# Mutating a minibinder against the circadian clock oscillator protein KaiB

Target sequence: MSPRKTYILKLYVAGNTPNSVRALKTLKNILEVEFQGVYALKVIDVLKNPQLAEEDKILATPTLAKVLPLPVRRIIGDLSDREKVLIGLDLLYGELQDSDDF

Starting binder: SLSEFIENAFENAFEQIIERGLSSEEAKEIFEDIYDIFADPSPDLAEEVEEFFEYFWEKFLEQ

Backbone model:
């Protein structure tokens, strides 16, 4: 049996904007519901760490980066959209691929 | 424990990197991301995180 997958995530934000607050709230809710303690999330404020944003080539905020499981992915845009975040984390589409309802 | 979670994160990264045949540049970036996530917010574990990083990075180079 494969061990439970470990999710390692970064969320890049620009200060305390309403978009950043909503993105973090949505993400924390997803992580609490879906992962139950098998994840790590680091929040990076690009205003406090502009060198990290440049090194990681972050062009927009909020940006969610999935480091694990591979492949590495970045989700940009409306991160308050739960379905978009779930698809970007590979949690939604994999279950639909095996449907026999066709 | 948190230390076991961190070690498992590096091990899972190593396994997936080998499985996918990633380059050394790509592998190092992933190991560095994991290091950065845990070393800063867990200063009492920073030495262990560095030891995990060094162990799995050197193991990757031996491939």
């Amino acid at each position: 049996m494969s061990p439970r997958k470990t999710y390692i995530l970064k969320l890049y934000v620009a200060g305390n904007t309403p978009n950043s607050v909503r993105a973090l709230k949505t993400l924390k809710n997803i992580l609490e519901v879906e992962f139950q303690g098998v994840y790590a999330l680091k929040v990076i404020d690009v205003l406090k760490n502009p060198q990290l944003a440049e090194e990681d080539k972050i062009l927009a905020t909020p940006t969610l980066a999935k480091v694990l499981p591979l492949p590495v992915r970045r989700i940009i845009g409306d991160l308050s959209d739960r379905e978009k975040v779930l698809i970007g984390l590979d949690l939604l589409y994999g279950e639909l691929q095996d449907s026999d309802d066709f | 424990s948190l230390s076991e979670f961190i070690e498992n994160a590096f091990e899972n990264a190593f396994e997936q990197i080998i499985e996918r045949g990633l380059s050394s540049e790509e592998a190092k970036e992933i190991f560095e991301d994991i290091y950065d996530i845990f070393a800063d917010p867990s200063p009492d574990l920073a030495e262990e995180v560095e030891e995990f990083f060094e162990y799995f990075w050197e193991k990757f180079l031996e491939q």

All structures and outcomes here are computational predictions, not assay results.

## Gln16Glu, Ile17Ala, Ile34Val, Ile37Val

In the starting binder, our baseline, Gln16 contacts target Pro69 and Leu70, and Ile17 grazes that leucine. Ile34 rests on target Leu68, and Ile37 on target Ile8, Lys10 and Lys42. These mutations leave the predicted hold on the target about as it was. Glu16 gains a salt bridge to target Lys5 and both valines preserve their contacts, but small losses elsewhere may offset the gain. The baseline stays.

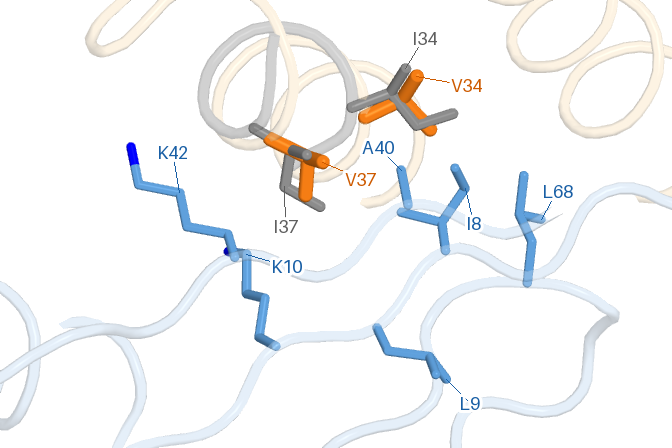
Ile37Val and Ile34Val near target Ile8, Lys10, Lys42 and Leu68, with old side chains gray, new ones orange and target residues blue. The close-ups each come from a single predicted structure, whose polar contacts are dashed; the text counts only contacts that most of the models share.

## Arg20Lys, Ile37Arg

Arg20 hydrogen-bonds to the backbone of target Leu70, while Ile37 lies against target Ile8, Lys10 and Lys42. Relative to the baseline, the pair is predicted to strongly disfavor complex formation. No reliable binding mode emerges. Placing arginine beside two target lysines plausibly causes repulsion.

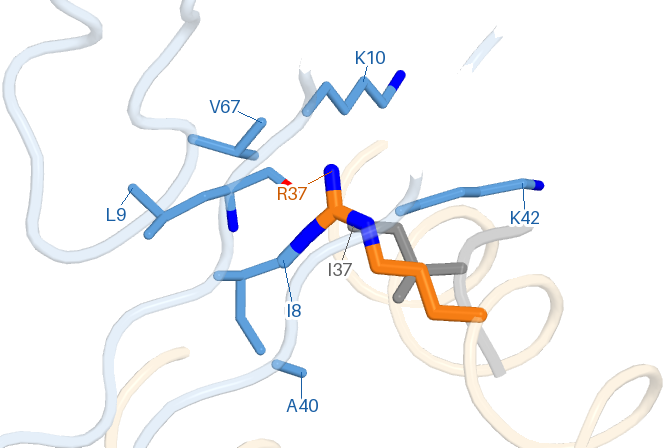
Ile37Arg beside target Ile8, Lys10 and Lys42.

## Phe5Leu, Arg20Tyr, Phe38His

Phe5 covers target Thr6, Ile8 and Val38 through Ala40. Arg20 contacts target Leu70, and Phe38 meets target Ile8 and Ala40. This variant is modelled to bind about as strongly as the baseline, which stands. Leu5 and His38 make only glancing contact, but Tyr20 retains the backbone hydrogen bond and reaches target Pro71, perhaps compensating.

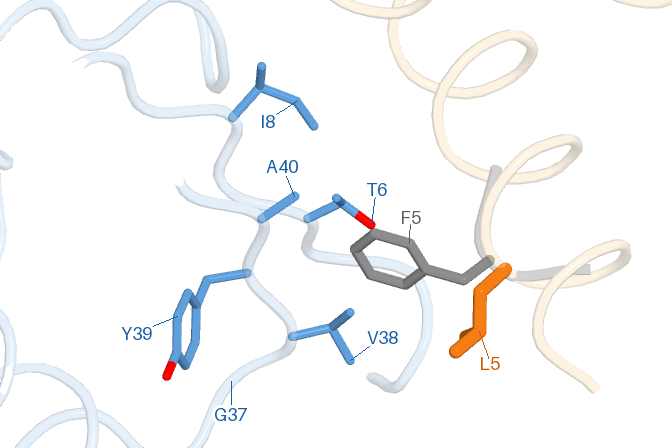
Phe5Leu near target Thr6, Ile8 and Val38.

## Phe5His, Ala9Phe, Gln16Asn

These first-helix mutations replace Phe5, spread over the patch around target Val38, Ala9 on target Ile8, and Gln16 on target Pro69 and Leu70. The variant is a weaker predicted binder than the baseline. His5 loses contact, Phe9 takes over much of its patch, and Asn16 lets go of target Pro69. Binder Ile34 also leaves target Leu68, so the bulky ring may shift how the helices sit.

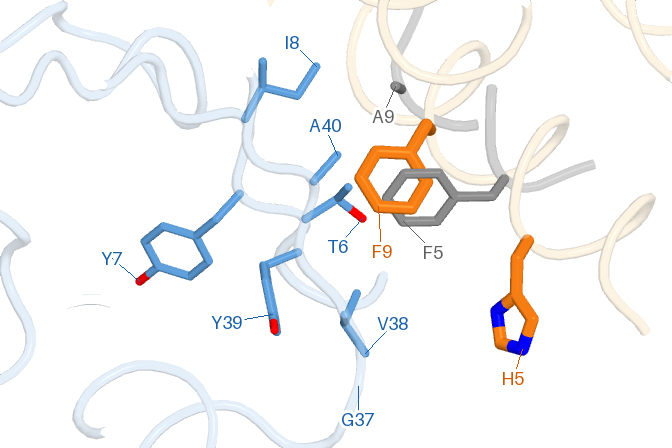
Ala9Phe and Phe5His near target Thr6, Ile8, Tyr39 and Ala40.

## Phe5Pro, Ile34Asn, Ile37Val, Phe38Lys

Phe5, Ile37 and Phe38 all touch target Ile8, and Ile34 touches target Leu68. One would expect this variant to bind far more weakly than the baseline. Its placement is uncertain. Asparagine and lysine likely suit these greasy contacts poorly, and proline can disrupt a helix.

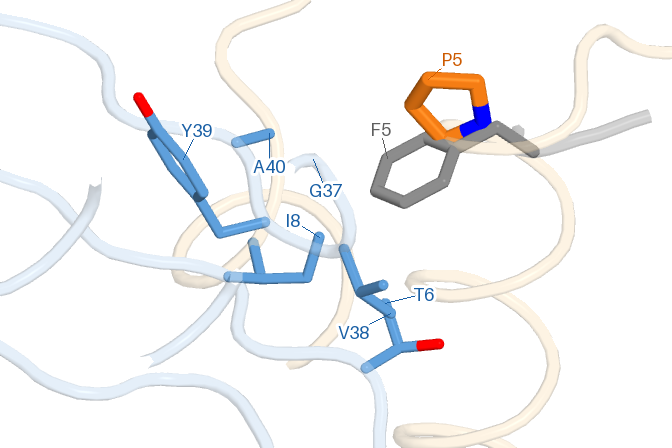
Phe5Pro, overlaid on the earlier design's pose, near target Thr6, Ile8 and Val38.

## Ile17Met, Arg20Ile, Asp33Val, Phe38Leu

Ile17 brushes target Leu70, whose backbone accepts Arg20's hydrogen bond. Asp33 pairs with target Lys10, and Phe38 sits on target Ile8 and Ala40. With these mutations in place, predicted binding falls. The hydrogen bond and salt bridge disappear, while Met17 and Leu38 hardly reach the target. The new hydrophobic side chains seem to offer little in return.

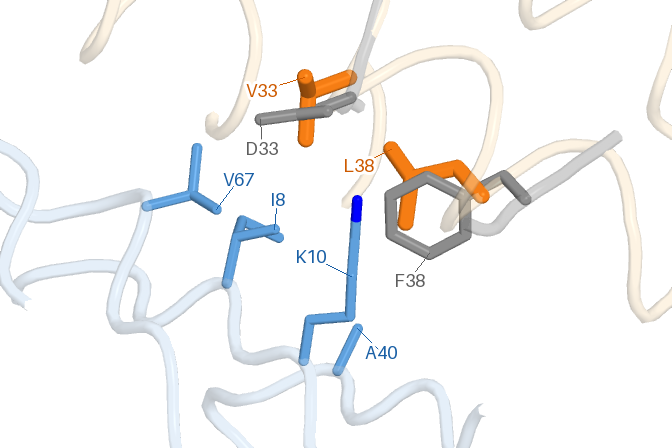
Asp33Val and Phe38Leu with target Ile8, Lys10, Ala40 and Val67.

## Ala13Val, Ile30Met

Ala13 sits against target Leu68, and Ile30 against target Leu70 and Val72. The mutations leave the computed hold much looser than the baseline's. The model cannot settle on a complex. Valine may crowd a space sized for alanine, or flexible methionine may fit less snugly than isoleucine.

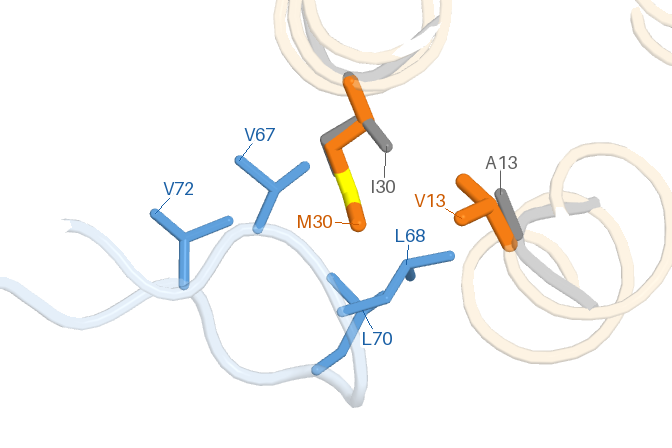
Ile30Met and Ala13Val, overlaid on the earlier design's pose, near target Leu68, Leu70 and Val72.

## Phe5Arg, Asn12Arg, Leu22Lys

Phe5 lies across target Ile8 and its neighbors, Asn12 hydrogen-bonds to target Thr6, and loop residue Leu22 skims target Leu70. Relative to the baseline, this set seems to disfavor modelled complex formation. There is no trustworthy structure to inspect, but three added positive charges probably suit this lysine-bearing surface poorly.

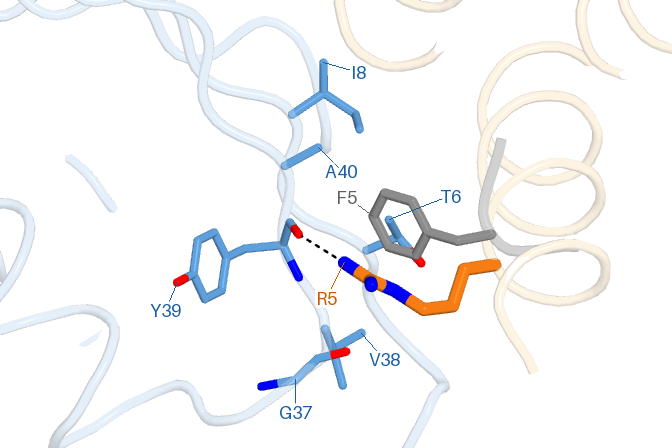
Phe5Arg near target Thr6, Ile8 and Val38.

## Leu22Val, Ile37Val

Leu22 only skims target Leu70, whereas Ile37 contacts target Ile8, Lys10 and Lys42. Assessed for binding, the variant is predicted to beat the baseline and replaces it. Val22 is clear of the target, and Val37 keeps all three contacts. Binder Asp33 now nestles against target Lys10, and binder Asp36 gains a salt bridge to it. The smaller valine may let the second helix settle closer, though it brought no net gain in the first variant.

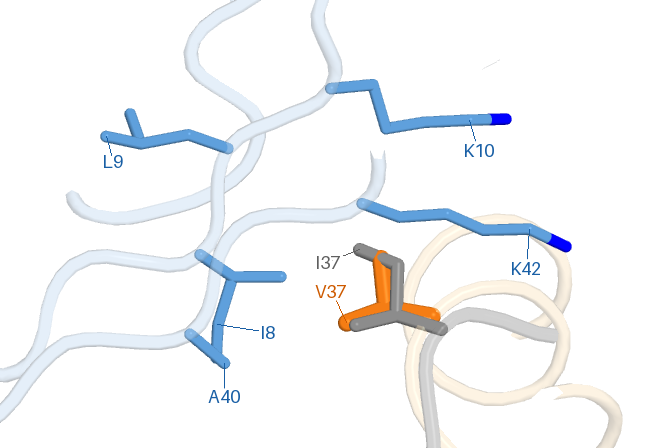
Ile37Val among target Ile8, Lys10 and Lys42.

## Asn12Gln, Gln16Glu, Pro41Asn, Glu58Lys

Asn12 now only brushes target Thr6, and Gln16 contacts target Pro69 and Leu70. Pro41 and Glu58 have no lasting contacts. The variant is a stronger predicted binder and becomes the baseline. Gln12 lies along target Lys5 and Thr6, hydrogen-bonding to the latter's backbone. Glu16 adds a salt bridge to target Lys5, Asn41 bonds to the backbone of target Leu41, and Lys58 stays clear. Together, these links likely outweigh the lost salt bridge between binder Asp40 and target Lys42.

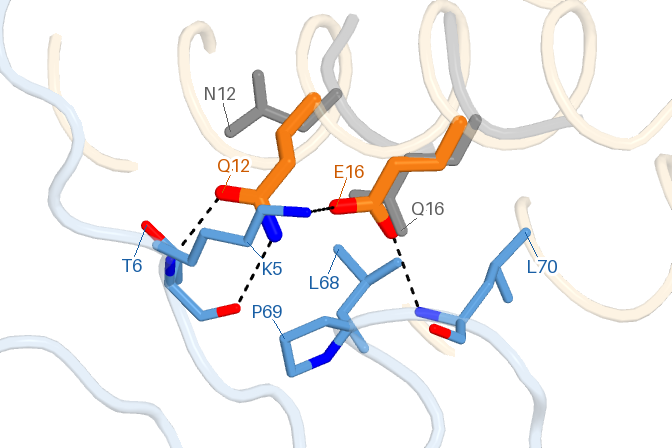
Gln16Glu and Asn12Gln with target Lys5, Thr6, Pro69 and Leu70.

## Leu2Asp, Ser42Gly, Leu61Glu

None of these binder residues consistently touches the target. One would expect the variant to bind about as tightly as the baseline, which is retained. The replacements also stay off the interface, probably explaining the indifference, although binder Asn41 loses its hydrogen bond.

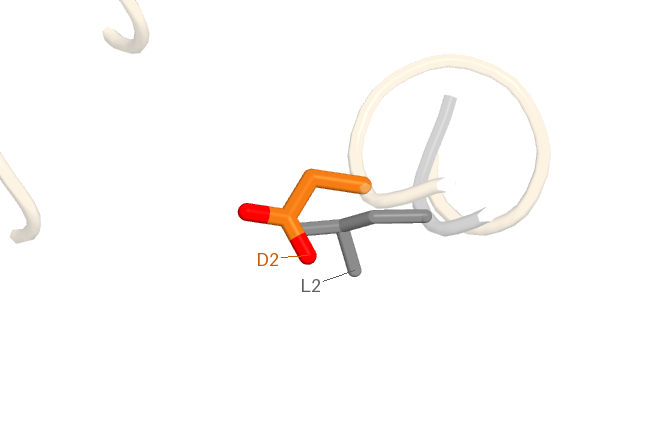
Leu2Asp, with no target residue close enough to draw.

## Phe5Tyr, Glu16Ser, Ile17Phe, Asp36Glu

Phe5 contacts target Thr6, Val38 and Tyr39. Glu16 pairs with target Lys5, Ile17 grazes target Leu70, and Asp36 bridges target Lys10 and Lys42. With these mutations, computed binding drops below the baseline's. Tyr5 adds a hydrogen bond to target Tyr39's backbone, Phe17 leans on target Leu70, and Glu36 keeps both bridges. The likeliest cost is Ser16, which loses both the salt bridge and the hydrogen bond to target Leu70's backbone.

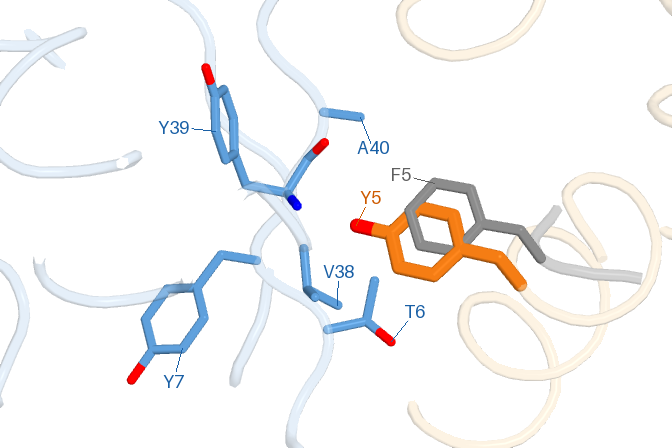
Phe5Tyr beside target Thr6, Val38 and Tyr39.

## Ala13Val, Asp33Gly, Val37Glu, Asp40Ser

Ala13 meets target Leu68, Asp33 pairs with target Lys10, and Asp40 touches target Lys42. Val37 nestles among both lysines and target Ile8, Ala40 and Leu41. These mutations leave the predicted hold far looser than the baseline's, with no dependable pose. Despite the lysines, position 37 probably needs nonpolar contact, and Gly33 removes a charge partner while likely loosening the helix.

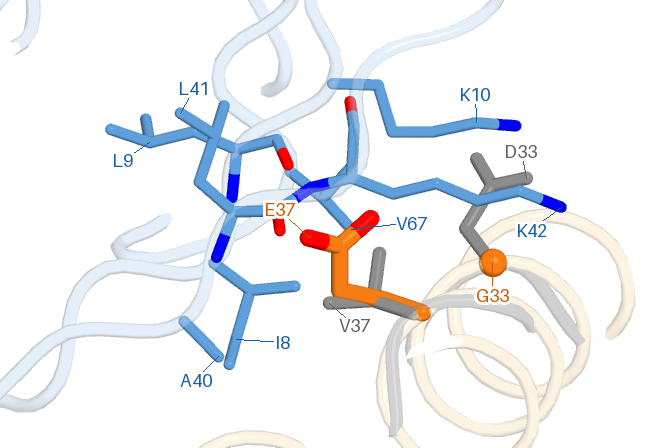
Val37Glu and Asp33Gly, overlaid on the earlier design's pose, near target Ile8, Lys10 and Lys42.

## Ala13Gly, Val37Ala

Ala13 rests on target Leu68, and Val37 fills the site around target Ile8 and Lys42. Relative to the baseline, this pair is predicted to sharply disfavor complex formation. Both smaller residues make only faint contact, and binder Ile30 and Ile34 each lose a partner. The interface is probably left underfilled.

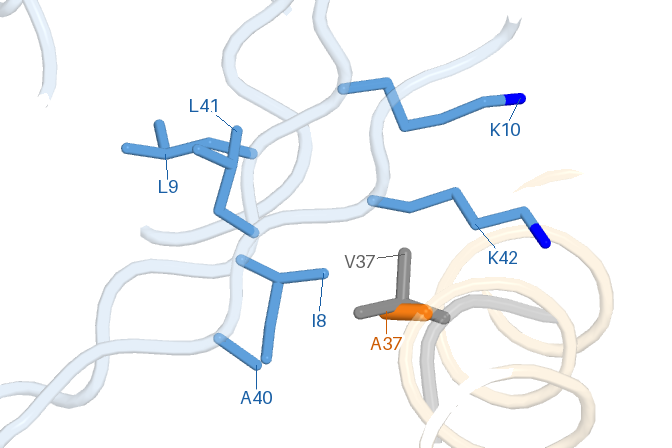
Val37Ala facing target Ile8, Ala40 and Lys42.

## Leu2Asp, Phe5Val, Trp57Tyr

Phe5 touches target Thr6, Val38 and Tyr39, while Leu2 and Trp57 make no regular contact. This variant is modelled to bind more strongly and becomes the baseline. Val5 just grazes target Val38, and Asp2 and Tyr57 stay away. The contacts do not explain the gain, but the ring at position 5 appears dispensable.

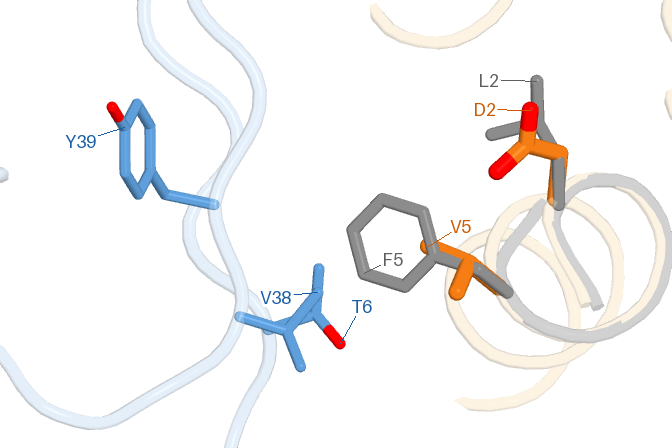
Phe5Val and Leu2Asp, with target Thr6, Val38 and Tyr39.

## Ile30Met, Asp40Leu

Ile30 contacts target Leu70 and Val72, and Asp40 lies against target Lys42. The variant is a much weaker predicted binder than the baseline. Met30 trades target Val72 for Val67, and Leu40 scarcely reaches the lysine. Binder Ile34 loses target Leu68 and binder Val37 loses target Lys10, suggesting a poorer fit along the second helix.

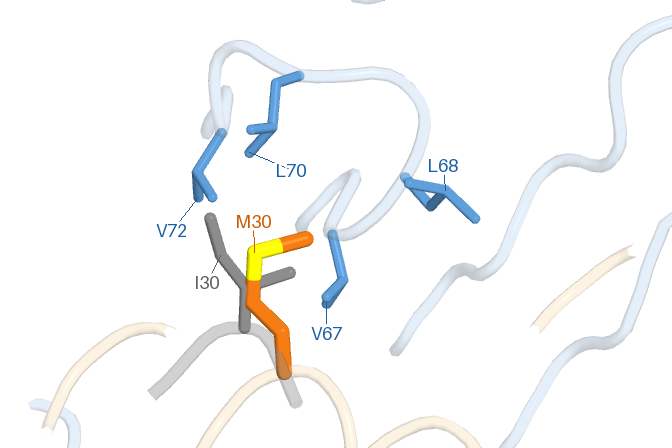
Ile30Met near target Val67, Leu70 and Val72.

## Asp2Glu, Glu29Arg, Val37Ile

Asp2 and Glu29 lie off the interface, while Val37 contacts target Ile8, Lys10 and Ala40 through Lys42. One would expect this variant to bind more weakly than the baseline. Glu2 and Arg29 find no partners, and Ile37 loses target Ile8 and Leu41. Valine again appears the better fit, though the added positive charge could also matter.

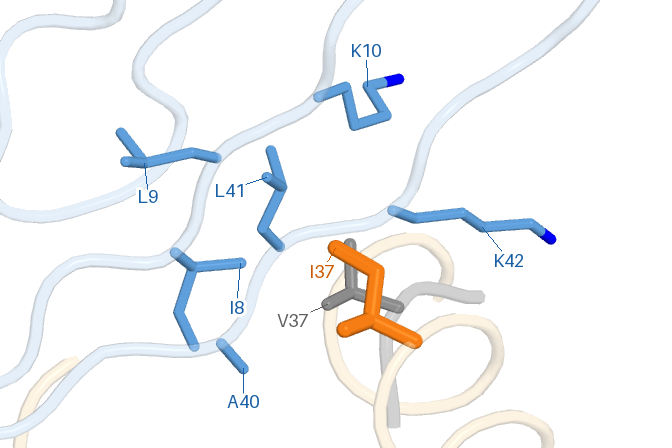
Val37Ile among target Ile8, Lys10, Leu41 and Lys42.

## What KaiB wants from a binder

The best design carries Leu2Asp, Phe5Val, Asn12Gln, Gln16Glu, Leu22Val, Ile37Val, Pro41Asn, Trp57Tyr and Glu58Lys. It is predicted to bind far better than the start, with a confidently modelled interface.

Final binder: SDSEVIENAFEQAFEEIIERGVSSEEAKEIFEDIYDVFADNSPDLAEEVEEFFEYFYKKFLEQ

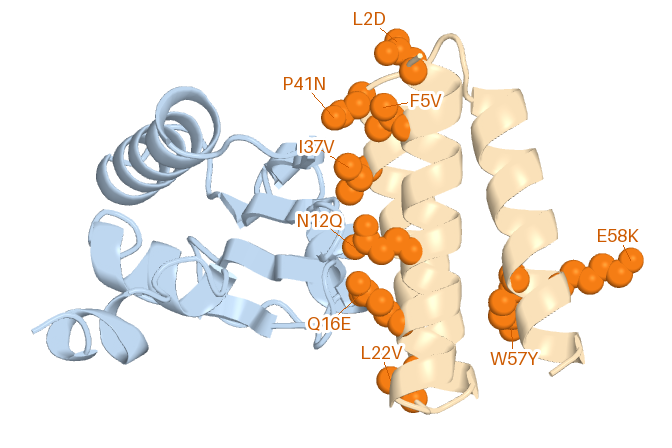
The final complex, with the target pale blue, the binder pale orange and side chains that differ from the start as orange spheres.

Since mutations always came in groups, individual preferences are inferences. The predictions favor a closely fitted hydrophobic center: binder Ala13 on target Leu68, Ile30 on target Leu70 and Val72, Ile34 on target Ile8 and Leu68, and Val37 and Phe38 on target Ile8 and Ala40.

Around it, they favor acids facing the target's lysines, with binder Glu16 at Lys5, Asp33 at Lys10 and Asp40 at Lys42. Binder Gln12, Glu16 and Asn41 supply hydrogen bonds to the target backbone. Position 5 can be a modest aliphatic residue.

The predictions argue against resizing Ala13, putting methionine at 30, placing alanine or a charge at 37, shortening Glu16, and adding positive charge near the target's lysines.